Side-chain replacements in a minibinder against Sjogrens syndrome scleroderma autoantigen 1

The binder covers a largely nonpolar surface on Sjogrens syndrome scleroderma autoantigen 1 from Nitrososphaerota, formed by an N-terminal helix, the adjoining strand and loops, and the C-terminal helices. Every structure and effect on binding described here comes from computation rather than experiment.

Target sequence: MSSEDSASRIRSAASLLVKGGTLTSDACPKCGGVQVRFANKTTCINCGNEVKAGAAQKAEPEKAAPAQASSGLASAASLIEEKIMLLATEIKNESDISVQKQKAELLESYLRILEKTKSLLG

Starting binder sequence: SSRRIARLGLELLTAVREEMEERAREEAESEEALREIMERYRILFLIIAEQAREIIRAPGEEERFDRFMRAN

Structure prediction before any mutation:
């Protein structure tokens, strides 16, 4: 019984994430579980508790301009660009050549993904 | 506890992949369209997986997560 309910909550959370929802680091006030934010609501994957965005106060550090589901790729591109900038800094400061090579390979993969994402957008 | 949270994260990523495949097959009108939709979903999947890695962060589970990502 409870495993069926858990699977249903996981499938619902997955659907929200595909539609453009975001995993949040804000712990569920009831159980401390991982939450998904979508359409100004935050839903806990673990217990199903639902909280409106207004209750969370720290809803967002930046209300990004890309808003729509068709902009799910645009949101992905922005996240990839941020990761690229952070990773480039890590590569610049990395003194271990083996680790630096691994980071450079990851950076190349991110750049390929970003290029593909922008091509699909435009 | 933290192991269960990490395993829940992997179950979530599996469900996301399954949802993407189901939606792609419902939306695609051709093999070319299906390939384009799956490419977009693969990018979104990678972003969701990175978010899950950062949020779930369980000591000792990083290598298991990496193996999951290579297999998927």
């Amino acid at each position: 019984m409870s495993s069926e309910d858990s699977a249903s909550r996981i499938r619902s959370a997955a659907s929200l994430l595909v539609k453009g929802g975001t995993l949040t680091s804000d712990a569920c006030p009831k159980c401390g579980g991982v939450q998904v934010r979508f359409a100004n609501k935050t839903t806990c994957i673990n217990c199903g508790n639902e909280v409106k965005a207004g209750a969370a106060q720290k809803a967002e550090p930046e209300k990004a301009a890309p808003a729509q589901a068709s902009s799910g790729l645009a949101s992905a591109a922005s996240l990839i660009e941020e990761k690229i900038m952070l990773l480039a800094t890590e590569i610049k400061n990395e003194s271990d050549i083996s680790v630096q090579k691994q980071k450079a390979e990851l950076l190349e993969s991110y750049l390929r993904i970003l290029e593909k994402t922008k091509s699909l957008l435009g | 506890s933290s192991r269960r949270i990490a395993r829940l994260g992997l179950e979530l990523l599996t469900a996301v992949r399954e949802e993407m495949e189901e939606r792609a097959r419902e939306e695609a009108e051709s093999e070319e369209a299906l390939r384009e939709i799956m490419e977009r979903y693969r990018i979104l999947f990678l972003i969701i997986a990175e978010q899950a890695r950062e949020i779930i962060r369980a000591p000792g589970e990083e290598e298991r997560f990496d193996r999951f990502m290579r297999a998927n």

The 72-residue binder engages this surface through two helices. On the first, Leu12 and Val16 lie against target Ala14 and Leu17. On the second, Ile43 meets target Ile113, Lys116 and Thr117, while Ile55 covers target Leu23 and Val34. Each design is made from, and compared with, the best one so far, called the parent.

Glu50Asp appears neutral for predicted binding. On the binder's second helix, Glu50 only grazes target Tyr110, whereas the shorter aspartate forms a salt bridge with target Lys83. The bridge from binder Glu39 to target Lys116 is lost, so the gain may simply be offset. The starting design remains the parent.

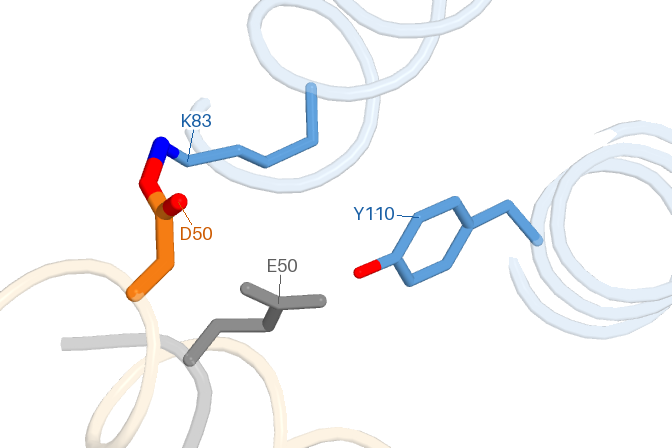
Glu50Asp near target Lys83 and Tyr110, with the old side chain in gray, the new one in orange and target residues in blue. The close-ups each come from a single predicted structure, whose polar contacts are dashed; the discussion ignores those that don't recur across predictions.

Modeling suggests that with Arg4His/Glu54Arg the binder gains affinity. On the first helix, Arg4 has no stable partner, but His4 hydrogen-bonds to target Asn46. On the second, Glu54 gives up its salt bridge with target Lys83, and Arg54 finds no lasting contact. The new hydrogen bond may help, although neither replacement is tested alone. Both are carried forward.

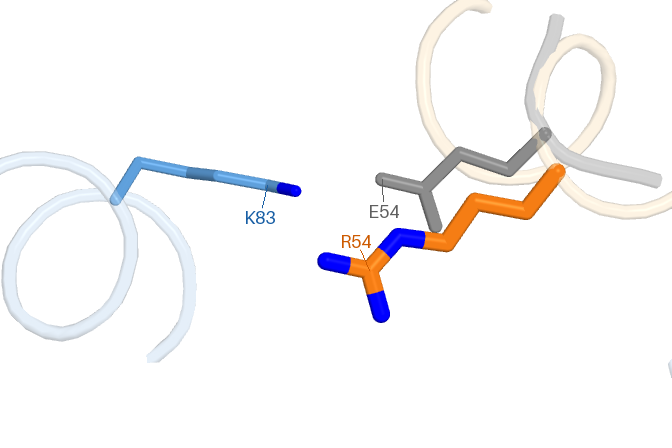
Glu54Arg near target Lys83.

For Glu50Asn, the prediction is that binding holds steady. Glu50 has no persistent contact in this parent, and the uncharged asparagine settles against target Leu106 and Tyr110. These added contacts bring no evident benefit, and the replacement is not kept.

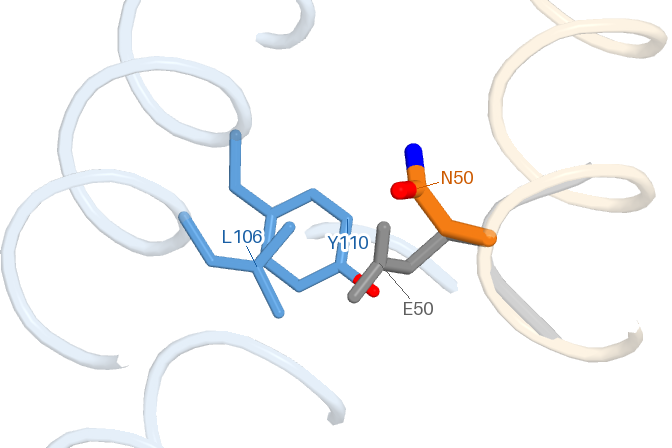
Glu50Asn with target Leu106 and Tyr110, the parent superimposed on the new pose.

Arg40Met yields a binder predicted to be far tighter than the parent. On the second helix, Arg40 rests on target Leu73, whereas methionine lies among target Leu106, Ser109, Tyr110 and Ile113. A flexible, uncharged side chain plausibly suits this mostly hydrophobic patch. Binder Arg54 also gains a hydrogen bond to the backbone of target Leu120, though binder Glu36 approaches the like charge of target Glu90. This design becomes the parent.

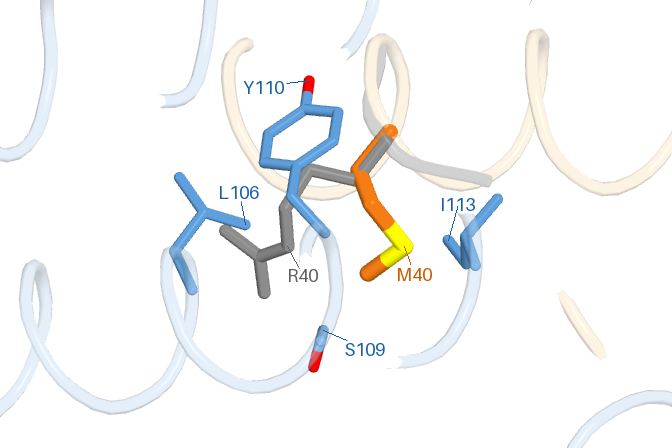
Arg40Met with target Leu106, Ser109, Tyr110 and Ile113, the parent superimposed on the new pose.

The binder bearing Ala52Val is expected to hold the target less well than the parent. Ala52, on the second helix, just brushes target Leu23. Valine presses against it, the binder shifts, and the contacts of binder Met40 with target Leu106 and binder Glu39 with target Lys83 disappear. The branched side chain may need more room than is available, and alanine stays.

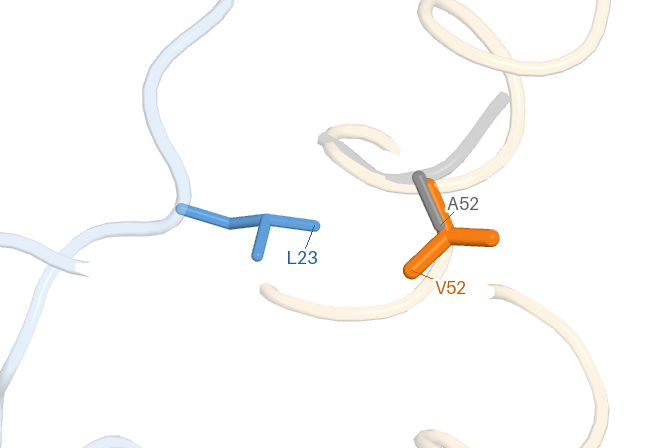
Ala52Val beside target Leu23, the parent superimposed on the new pose.

With Ile47Phe/Glu50Trp, computed binding goes down. In the parent, binder Ile47 lies against target Lys116 and Thr117, and binder Glu50 against target Leu73. Neither aromatic replacement keeps a stable contact, and the binder moves, again separating its Met40 from target Leu106. The rings may be too bulky for this face of the second helix, but their effects cannot be separated. Neither is kept.

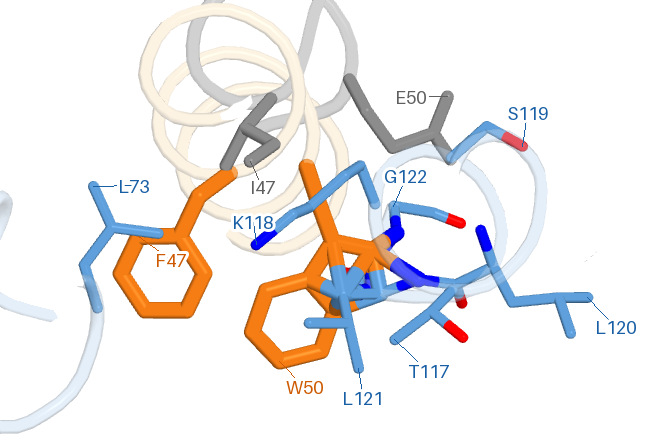
Ile47Phe/Glu50Trp with target Leu73 and the stretch from Thr117 to Gly122.

Glu39Gln appears to leave modeled binding unchanged. The salt bridge from this second-helix position to target Lys83 becomes a hydrogen bond. Meanwhile, binder Glu36 pairs with that lysine and leaves the vicinity of target Glu90, which may compensate. The parent retains Glu39.

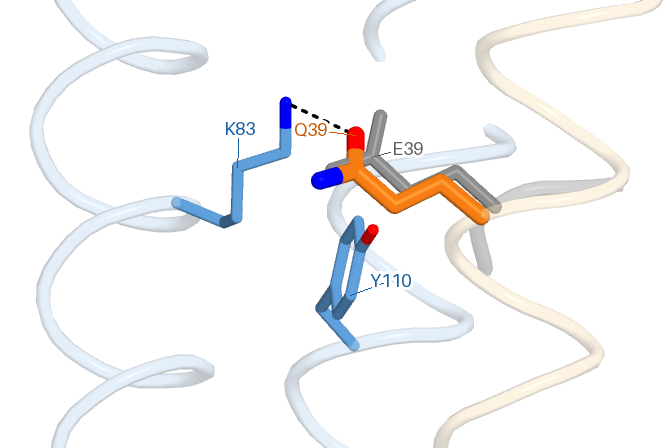
Glu39Gln near target Lys83 and Tyr110.

Modeling suggests that with Tyr41Glu/Leu44Val the binder loses a great deal of affinity. On the second helix, Tyr41 covers target Val18, while glutamate makes no lasting contact. Valine at position 44 still reaches target Ile113, as leucine does, but binder Met40 loses target Leu106 and Ser109. Trading a ring for a charge beside a nonpolar residue is probably costly, although the shorter valine may contribute. Both are discarded.

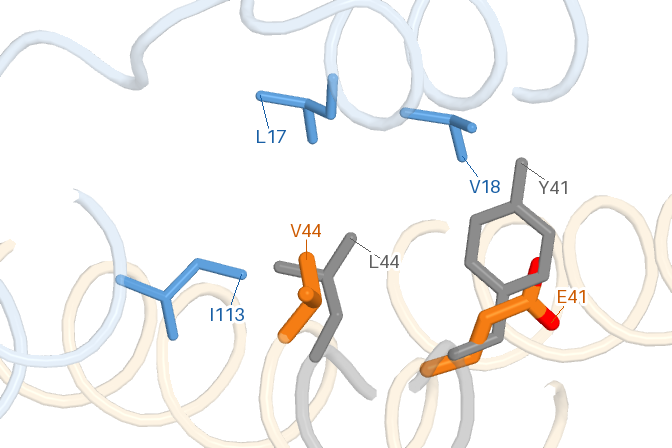
Tyr41Glu/Leu44Val with target Leu17, Val18 and Ile113.

For Leu12Tyr/Ala15Met, the prediction is that binding deteriorates sharply. On the first helix, Leu12 nestles among target Ile10, Ala13, Ala14, Leu17 and Leu23, while Ala15 lightly touches target Ile10 and Ala14. The variant cannot be placed reliably on the target, so its contacts are unknown. Crowding by one or both larger side chains is a reasonable inference, and the parent stands.

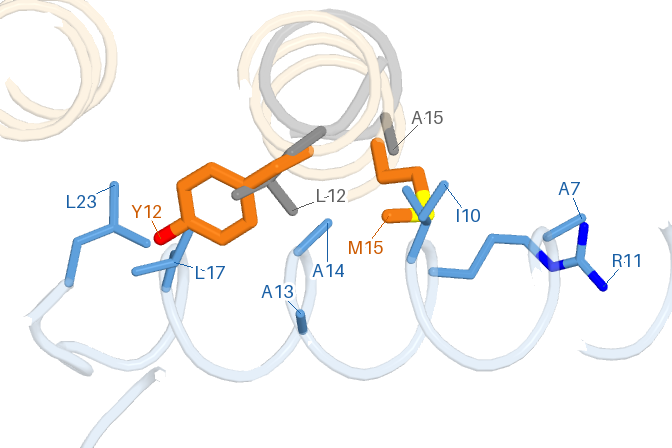
Leu12Tyr/Ala15Met superimposed on the parent's pose, with target residues including Ile10, Ala13, Ala14, Leu17 and Leu23.

Ile56Met gives a binder predicted to be tighter than the parent. In the loop after the second helix, Ile56 has no consistent partner, whereas methionine reaches target Leu23 and Val34. Its longer, unbranched chain seems to extend the hydrophobic interface, outweighing the lost hydrogen bond from binder His4 to target Asn46. This design becomes the parent.

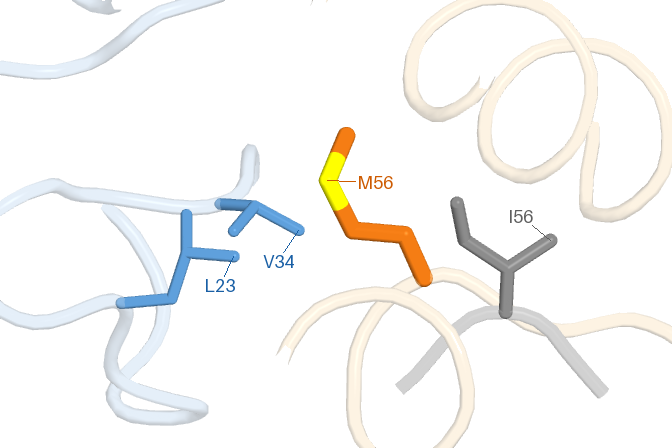
Ile56Met with target Leu23 and Val34.

The binder bearing Leu8Met/Ala52Val is expected to bind more weakly than the parent. On the first helix, Leu8 contacts target Ile10, while methionine meets target Ile45 instead. Binder Val52 again presses on target Leu23, and binder Ile55 loses target Ser25. The result agrees with that of Ala52Val alone, leaving the effect of Leu8Met uncertain. Neither is carried forward.

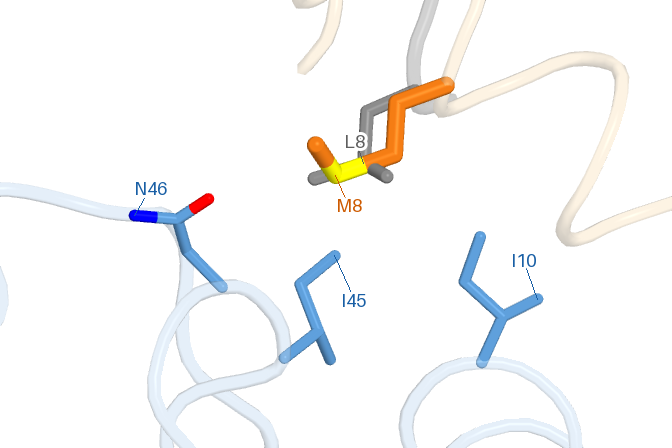
Leu8Met with target Ile10, Ile45 and Asn46.

With Gln51Asn, computed binding drops steeply. Gln51, on the second helix, spans target Leu23 and Leu120, linking the strand to the C-terminal helix. Asparagine hydrogen-bonds to the backbone of target Leu23 but gives up that packing, and binder Met56 also loses this leucine. Because the amide group is preserved, reach seems to be what matters. Glutamine stays.

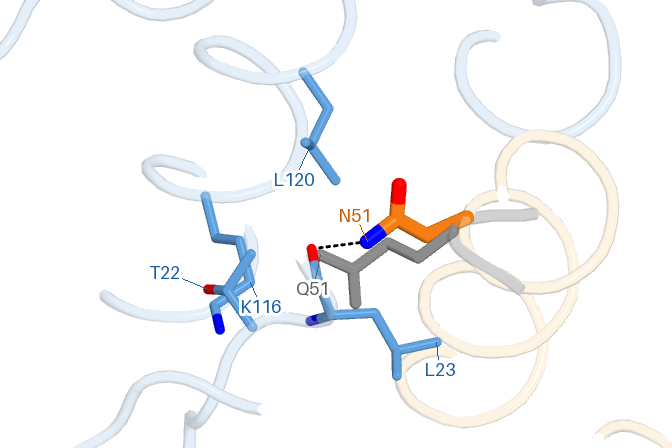
Gln51Asn with target Thr22, Leu23, Lys116 and Leu120.

Met40Gln appears to compromise predicted binding severely. Glutamine leaves the patch that methionine occupies and moves to target Gly72 and Leu73, hydrogen-bonding to the latter's backbone. The binder shifts, separating its Tyr41 from target Val18 and its Leu44 from target Ile113. Glutamine resembles methionine in size yet, like arginine, ends up by target Leu73, which suggests that the patch requires nonpolar character. Methionine is retained.

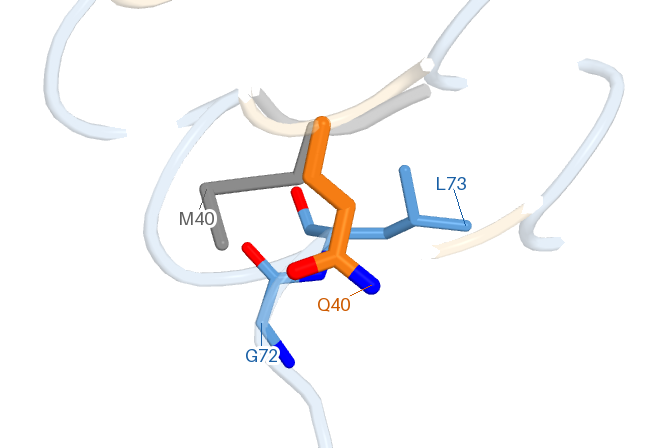
Met40Gln with target Gly72 and Leu73, the parent superimposed on the new pose.

Modeling suggests that with Val16Gly/Ile47Phe the binder loses much of its affinity. In the parent, binder Val16 sits against target Ala14 and Leu17, and binder Ile47 against target Lys116. No dependable arrangement emerges for the variant, so new contacts cannot explain the result. Glycine removes a nonpolar side chain and may destabilize the first helix, while phenylalanine may fit poorly. Neither is kept.

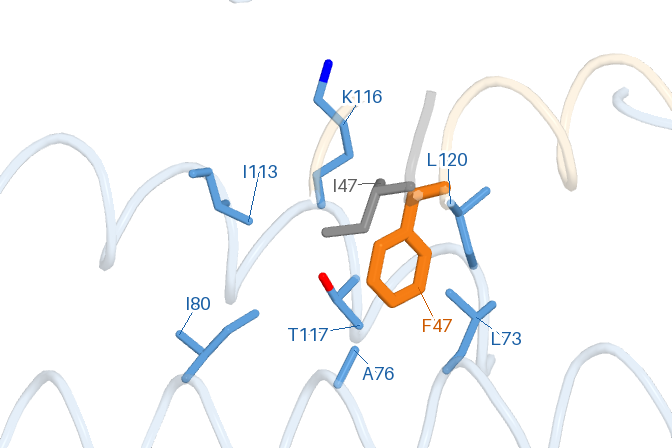
Ile47Phe superimposed on the parent's pose, with target residues including Leu73, Ile80, Ile113, Lys116 and Thr117.

For Val16Phe, the prediction is that binding deteriorates greatly. The ring keeps valine's contact with target Leu17 but exchanges target Ala14 for Val18. Binder Leu12 and Met56 both lose target Leu23, and binder Leu8 loses target Ile10. The added bulk probably disturbs neighboring packing, even though binder His4 regains its hydrogen bond. Valine stays.

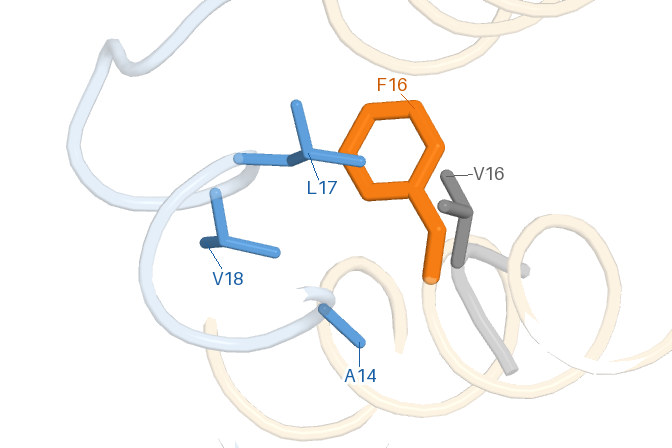
Val16Phe with target Ala14, Leu17 and Val18.

Ile47Tyr yields a binder predicted to be far looser than the parent. Tyrosine lies against target Lys83 and Tyr110 rather than Lys116, and binder Met40 loses target Ser109. All the designs with a ring at position 47 rank below their parents, and this single replacement suggests that a compact aliphatic side chain fits better. Isoleucine is retained.

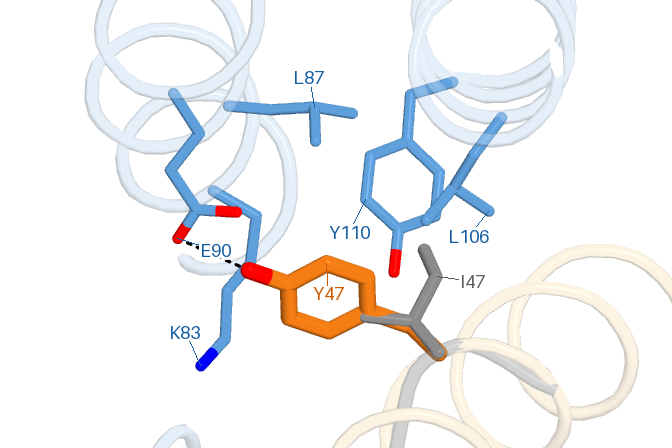
Ile47Tyr with target Lys83, Leu87, Glu90, Leu106 and Tyr110, the parent superimposed on the new pose.

The best design overall carries Arg4His/Arg40Met/Glu54Arg/Ile56Met. It is predicted to bind far better than the starting design, and its interface is modeled with confidence.

Best binder sequence: SSRHIARLGLELLTAVREEMEERAREEAESEEALREIMEMYRILFLIIAEQARRIMRAPGEEERFDRFMRAN

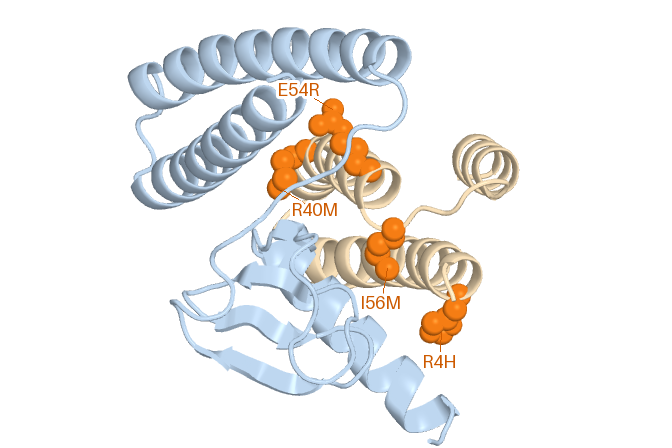
The whole complex, with the target in pale blue, the binder in pale orange and the side chains of Arg4His/Arg40Met/Glu54Arg/Ile56Met as orange spheres.

The predictions favor a binder with flexible, nonpolar side chains at two sites: Met40 against target Leu106, Ser109, Tyr110 and Ile113, and Met56 against target Leu23 and Val34. They also favor moderately sized aliphatic residues at binder positions 16 and 47, a small Ala52, and a Gln51 long enough to span target Leu23 and Leu120. Binder Leu12, Tyr41 and Leu44 supply further packing around target Leu17 and Val18, although the evidence for them, as for binder His4 and Arg54, comes only from paired replacements. Binder positions 39 and 50 tolerate conservative polar changes. The predictions argue against polar residues at position 40, aromatic rings at 16 or 47, a shorter side chain at 51, and added bulk at 52 or at 12 and 15 together.